Side-chain changes in a nanobody against Flowering-promoting factor 1

The target is Flowering-promoting factor 1, from rosids: MSGVWTFKNGVMRLVENPQGETSSRKKALVHLPSGEVVSSYSMLEEILTGLGWERYYGRDPDLFQFHKRSSIDLISLPGDFSKFNSVHMYDIVIKNPNIFHVRDT

The starting design is a nanobody (VHH): QVQLQESGGGLVQAGGSLRLSCAVSGIIFSSYDMYWYRQAPGKQRELVAIILDDGELIYADSAKGRFTISRDNTKNTVYLQMDNLKPEDTAVYYCNAYRDRVHYWGQGTQVTVSS

Modelled complex:
Amino acid sequence: MSGVWTFKNGVMRLVENPQGETSSRKKALVHLPSGEVVSSYSMLEEILTGLGWERYYGRDPDLFQFHKRSSIDLISLPGDFSKFNSVHMYDIVIKNPNIFHVRDT
Amino acid sequence: QVQLQESGGGLVQAGGSLRLSCAVSGIIFSSYDMYWYRQAPGKQRELVAIILDDGELIYADSAKGRFTISRDNTKNTVYLQMDNLKPEDTAVYYCNAYRDRVHYWGQGTQVTVSS
């Protein structure tokens, strides 16, 4: 019933707020140095490895994980790229300052 | 100097509720995306919930249906309402402010959920 008009990325849109619901807007993870959308785990692994991240093989073989010697952080992603969603994208942005950006599609 | 100060943590019984607050100074608060993270002992820090500067809400699966993030731009404060708490929610909860590829962390507040 109600919503809030916002202006973002040159577009006015009505943001509707279904109670307790995760946003339904599709997101893309952009690699800022190349300007390209991260479209696969193969691409993401290449980028993260170049930033000093290494594959981490923890107790759950269904996860796609990375660790970094200079950081206490771990990147933990679902093994299936089809489950890679906005929560994971924003986590990657925070853990890699100035490298990634999340945009609407 | 930017300051993020979490409060509202404490000891609570399973099934109970807590409301966390994060008061922010030194930034134009309304222009920042706000995040809640948590870190349990021996575990990595995990994202719990996000409220973007346009009001969009994003929840991790572990929080969906039980936790509610909100913000009050007149008080420069972000909140996390946590309901139906479980022992596995025991962690230090951190707020984070993000804009223009720069982020700031709070010091965290302890939440302990006993069975």

All structures and binding outcomes here are predictions, with no measured affinities behind them. Residues are numbered sequentially along each chain, not by an antibody scheme.

The starting binder lies against a helical part of the target. Its Tyr35, Tyr37, Leu47, Ile50, Leu52, Ile58, Tyr98 and Trp105 together cover the target's Val87, Tyr90, Asp91, Val93 and Ile94. Acidic residues in its CDR2 loop pair with the target's Lys8, Arg25 and Lys27. Each step alters the working design, the best one so far, and is compared with it.

What does p.Tyr98His do in CDR3? The replacement is predicted to boost binding and joins the working design. Tyrosine rests on the target's Val93 and Ile94, while histidine keeps only Ile94. Elsewhere, the binder's Gln44 trades a hydrogen bond to target Ser76 for one to the Ile72 backbone and meets Asp73. The smaller ring may let the binder settle differently, though the contacts give no clear cause.

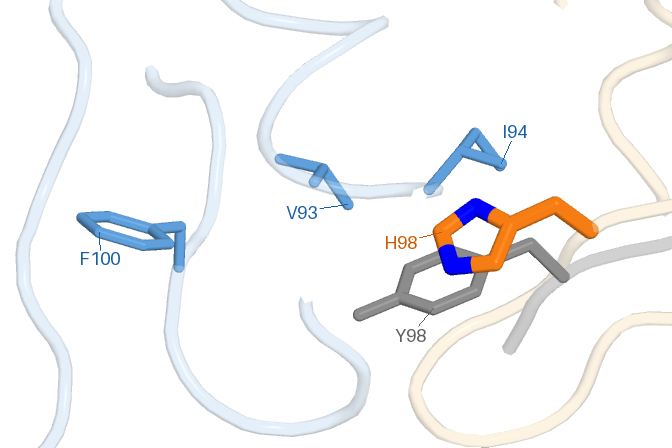
Binder p.Tyr98His beside target Val93, Ile94 and Phe100, with the old side chain gray, the new one orange and target residues blue. Throughout, dashed lines are the polar contacts of just the one model drawn; the text goes by what most predictions agree on, which may be fewer bonds.

How does p.Ile58Val fare in CDR2? It is inferior by the score and is dropped. Isoleucine reaches the target's Ser86, Val87 and Tyr90, but valine, one carbon smaller, misses Ser86. The binder's Tyr35 also loses Tyr90, and Gln44 loses its new contacts, suggesting that the extra carbon helps seat the binder.

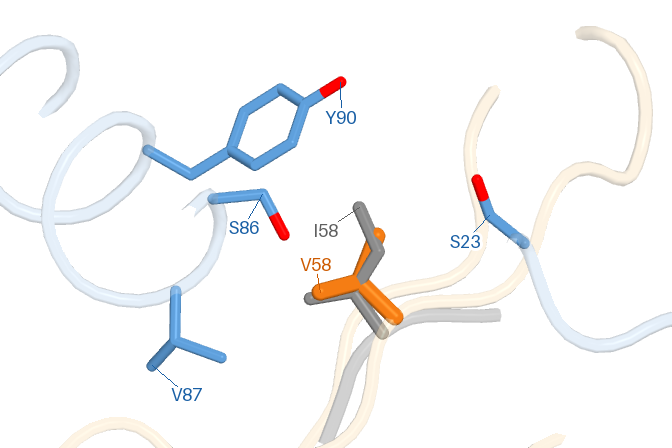
Binder p.Ile58Val with target Ser23, Ser86, Val87 and Tyr90.

What follows from p.Glu56Asp, also in CDR2? Predicted binding diminishes sharply, and glutamate stays. Glu56 hydrogen-bonds to the target's Ser23 and forms a salt bridge with Lys27, despite the like charge of target Asp104 nearby. With aspartate, the binder cannot be placed reliably. The charge is unchanged, so the shorter reach is a likely cause.

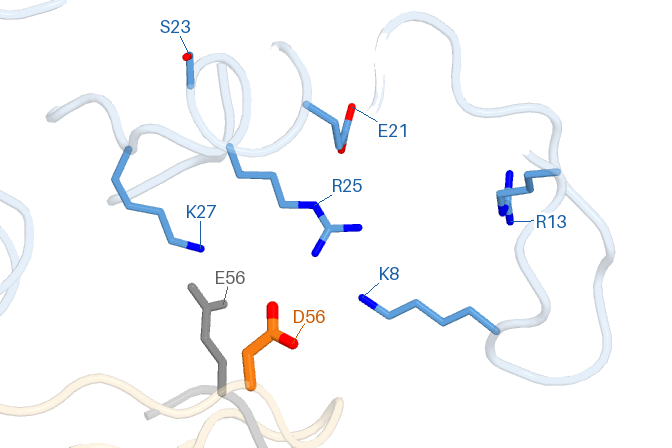
Binder p.Glu56Asp with target Lys8, Arg13, Glu21, Ser23, Arg25 and Lys27.

What is the effect of p.Asp53Trp in the same loop? The score is about level, so the working design stands. Aspartate's salt bridge to the target's Lys8 gives way to tryptophan lying against Phe7 and Lys8, and the backbone of binder Arg45 gains a hydrogen bond to target Lys95. The gains may offset the loss, or the bridge may matter little.

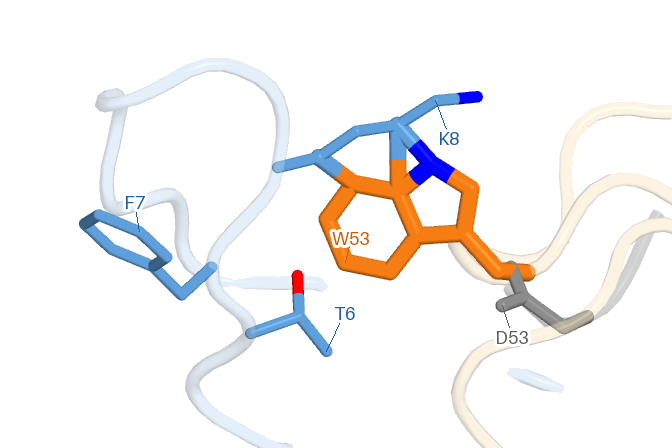
Binder p.Asp53Trp with target Thr6, Phe7 and Lys8.

How do p.Asp54Tyr and p.Tyr59Asn act together in CDR2? The pair is predicted to diminish binding and is set aside. Asp54 only grazes the target's Lys8, whereas Tyr54 lies on Thr6, Arg13 and Val15 and hydrogen-bonds to Arg13. Position 59 is marginal either way, brushing Val87 and, as asparagine, Thr22 too. The added contacts do not explain the decline, and neither replacement can be singled out.

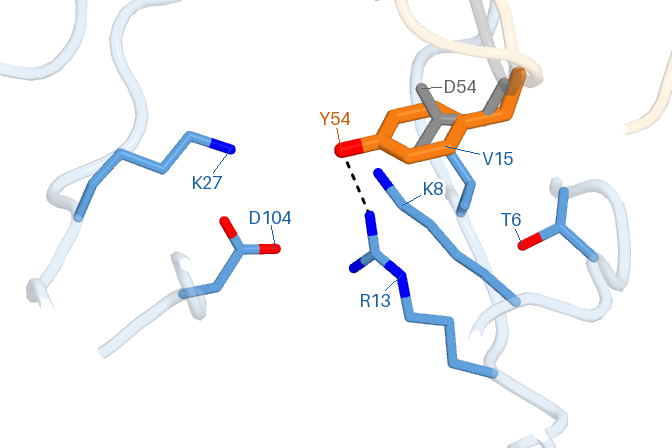
Binder p.Asp54Tyr with target Thr6, Lys8, Arg13, Val15, Lys27 and Asp104.

What about p.Asp53Ser? Predicted binding is essentially unchanged, and aspartate is retained. Serine gives up the bridge to target Lys8 and scarcely reaches Thr6, while the bond from binder Arg45 to target Lys95 appears again. Since acidic, bulky and small side chains fare alike, position 53 seems to contribute little.

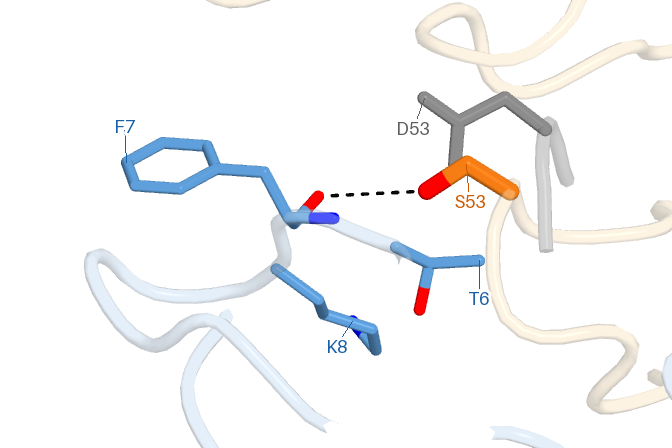
Binder p.Asp53Ser with target Thr6, Phe7 and Lys8.

What happens with p.Tyr35Arg in CDR1 and p.Asp54Pro in CDR2? This variant is far inferior by the score and is discarded. Tyr35 normally covers the target's Tyr90 and Ile94, and Asp54 skims Lys8, but the variant has no dependable binding position. Arginine brings charge to a hydrophobic patch, and proline restricts the loop's backbone. Either or both could be responsible.

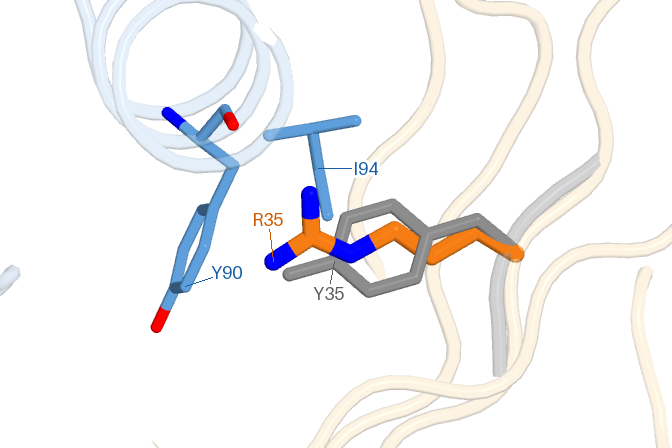
Binder p.Tyr35Arg, laid onto the earlier design's pose, with target Tyr90 and Ile94.

How does p.His98Glu compare in CDR3? It is predicted to diminish binding greatly, so histidine remains. His98 sits on the target's Ile94, while glutamate finds no stable partner. Binder His103 moves onto Ile94, but Tyr35 leaves it, and binder Gln44 and Leu47 lose target Asp73 and Asp91, respectively. A ring probably suits this nonpolar surface better than a carboxylate, which is costly to strip of water.

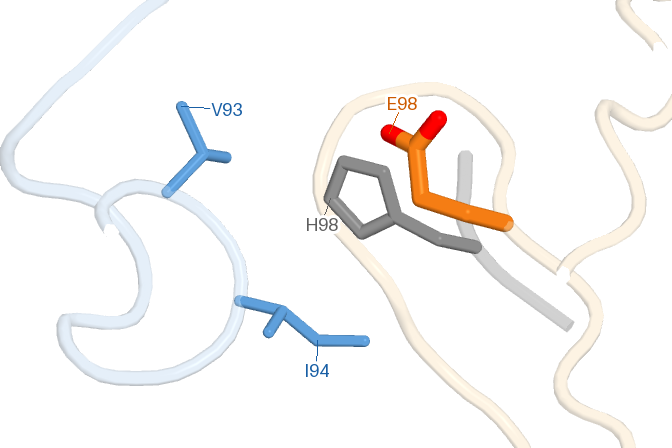
Binder p.His98Glu with target Val93 and Ile94.

What does p.Arg101Gly do further along CDR3? It leaves the score much the same and is not adopted at this step. Arginine lies against the target's Asn98 and hydrogen-bonds to it, whereas glycine merely brushes Pro97 and Asn98. That hydrogen bond appears dispensable, perhaps because water can serve in its place.

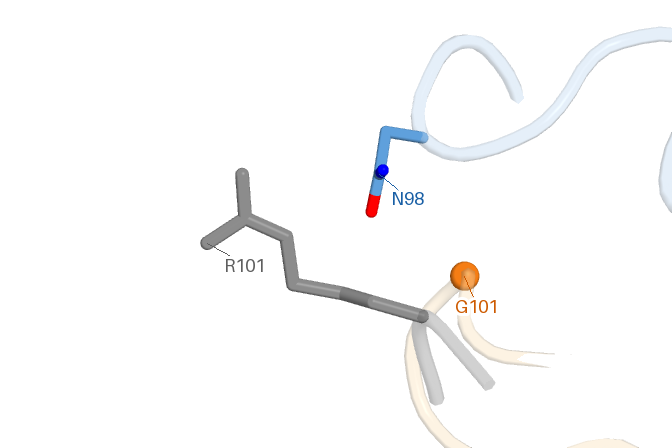
Binder p.Arg101Gly with target Asn98.

And if p.Gly55Tyr in CDR2 accompanies p.Arg101Gly? The combination is superior by the score, and both replacements enter the working design. Gly55 hardly meets the target's Gly20 and Glu21, but Tyr55 rests on Val15 and Pro18 and makes a backbone-to-backbone hydrogen bond with Glu21. Position 101 again loses its bond to Asn98, and binder Gln44 and Arg45 let go of the target's Ile72–Asp73 region. Because p.Arg101Gly alone is neutral, the gain probably comes from tyrosine covering nonpolar surface that glycine cannot reach.

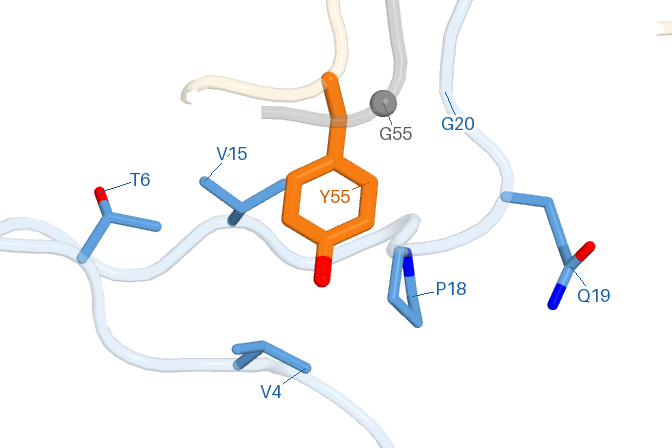
Binder p.Gly55Tyr with target Val4, Thr6, Val15, Pro18, Gln19 and Gly20.

What comes of p.Tyr35Ile in CDR1? Binding is predicted to diminish, and tyrosine is kept. The ring spans the target's Tyr90 and Ile94, while isoleucine makes only glancing contact with Ile94. A new bond from the binder's Arg45 backbone to target Lys95 does not compensate. Hydrophobic character alone seems insufficient here without the ring's reach and flat face.

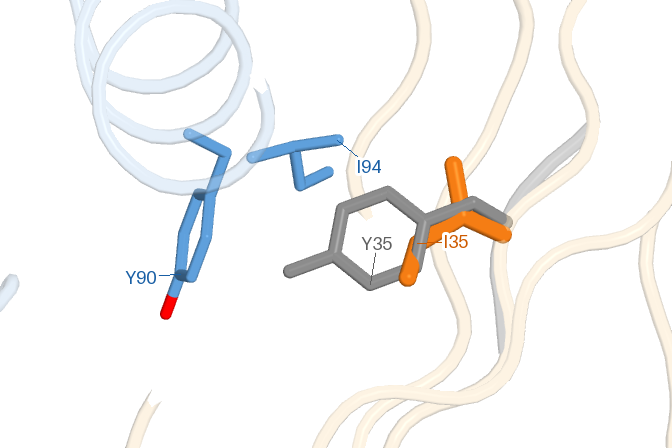
Binder p.Tyr35Ile with target Tyr90 and Ile94.

How do p.Leu57His in CDR2 and p.Asp100Tyr in CDR3 fare together? They are inferior by the score, and neither is kept. Leu57 lies along the target's Gly20 and Glu21, with backbone hydrogen bonds to Glu21 and Ser23; histidine contacts only Thr22. Neighboring binder Tyr55 also loses Val15 and its bond to Glu21. Position 100 goes from grazing target Asn98 to resting on Leu32. Disrupted backbone pairing is a plausible cause, although neither replacement is tested alone.

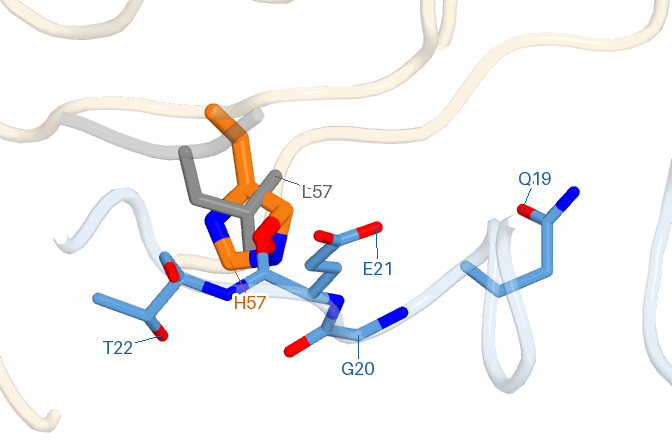
Binder p.Leu57His with target Gln19, Gly20, Glu21 and Thr22.

What is the result of p.Asn96Ala at the base of CDR3? Predicted binding holds roughly steady, and the working design is unchanged. Both side chains sit at the fringe of the target's Ile94, so little is lost by removing the amide. Binder Arg45 regains a salt bridge to target Asp73 without evident benefit.

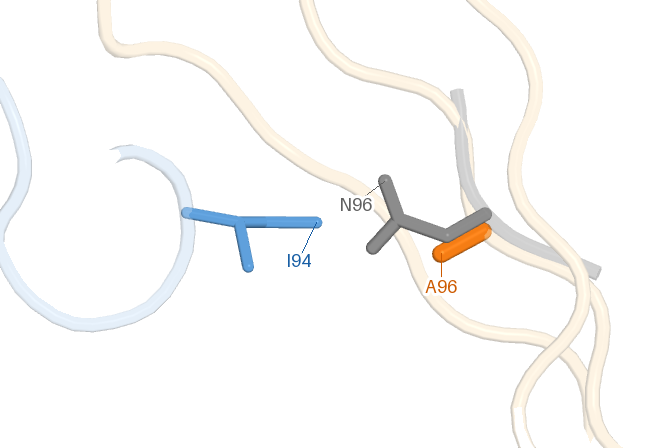
Binder p.Asn96Ala with target Ile94.

What happens when p.Glu56Lys in CDR2 joins p.Gly101Leu in CDR3? The pair is predicted to diminish binding severely and is rejected. Glu56 engages the target's Ser23 and Lys27, and Gly101 skirts Pro97 and Asn98, but the variant yields no trustworthy arrangement. Lysine would face Lys27 with a like charge. Given the result with aspartate, position 56 is the likelier cause, though leucine may contribute.

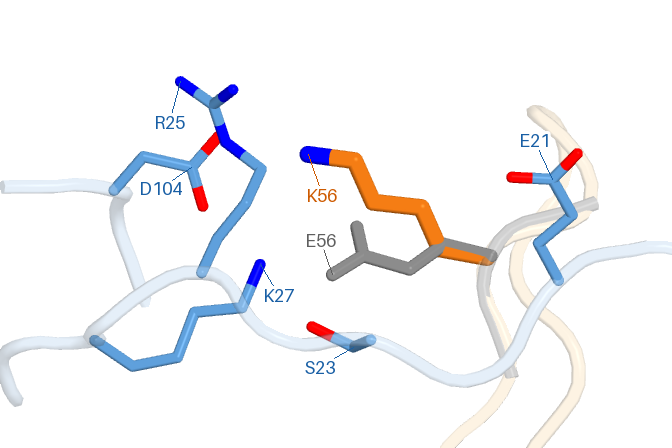
Binder p.Glu56Lys, laid onto the earlier design's pose, with target Glu21, Ser23, Arg25, Lys27 and Asp104.

How does p.Glu56Tyr fare on its own? By the score it is far inferior, and glutamate again stays. The contacts with target Ser23 and Lys27 give way to a complex too uncertain to interpret. Tyrosine can hydrogen-bond but cannot supply the salt bridge. Taken together, the variants suggest that this site needs both negative charge and glutamate's length.

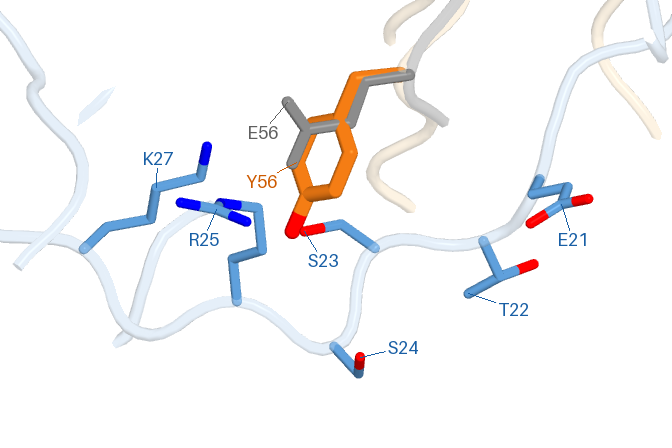
Binder p.Glu56Tyr, laid onto the earlier design's pose, with target Glu21, Thr22, Ser23, Ser24, Arg25 and Lys27.

What does p.His103Gln do in CDR3? It is predicted to boost binding and is carried forward. In the working design, histidine leans on the target's Pro97; glutamine instead hydrogen-bonds to the Ile94 backbone. His103 makes such a bond in the starting design, so the flexible amide may be restoring it with a geometry better suited to the altered loop.

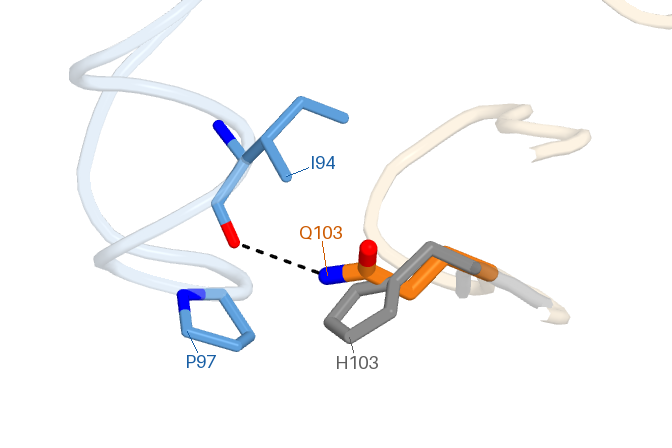
Binder p.His103Gln with target Ile94 and Pro97.

The best design overall carries p.Gly55Tyr, p.Tyr98His, p.Arg101Gly and p.His103Gln. It is far superior to the start by the score, and its interface is predicted with confidence.

Its sequence is: QVQLQESGGGLVQAGGSLRLSCAVSGIIFSSYDMYWYRQAPGKQRELVAIILDDYELIYADSAKGRFTISRDNTKNTVYLQMDNLKPEDTAVYYCNAHRDGVQYWGQGTQVTVSS

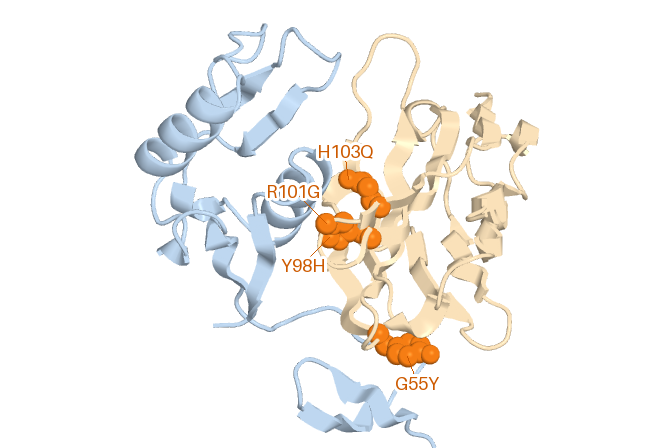
The whole final complex, with the target pale blue, the binder pale orange and side chains that differ from the start as orange spheres.

For this target, the predictions favor broad coverage of the helical surface at Val87, Tyr90, Asp91 and Ile94. On the binder, that means an aromatic ring at 35, isoleucine over valine at 58, histidine at 98 and glutamine at 103 to bond with the target backbone. Binder Tyr37, Leu47, Ile50, Leu52 and Trp105 also line this surface, but are untested.

Around the target's Val15–Lys27 region, the predictions favor binder Tyr55 on Val15 and Pro18, Glu56 reaching Ser23 and Lys27, and Leu57 with its backbone pairing intact. Binder positions 53, 96 and 101 tolerate the single replacements tried. The changes to avoid are shortening, neutralizing or reversing the charge of Glu56, placing an acid at 98, and trimming the side chains at 35 or 58.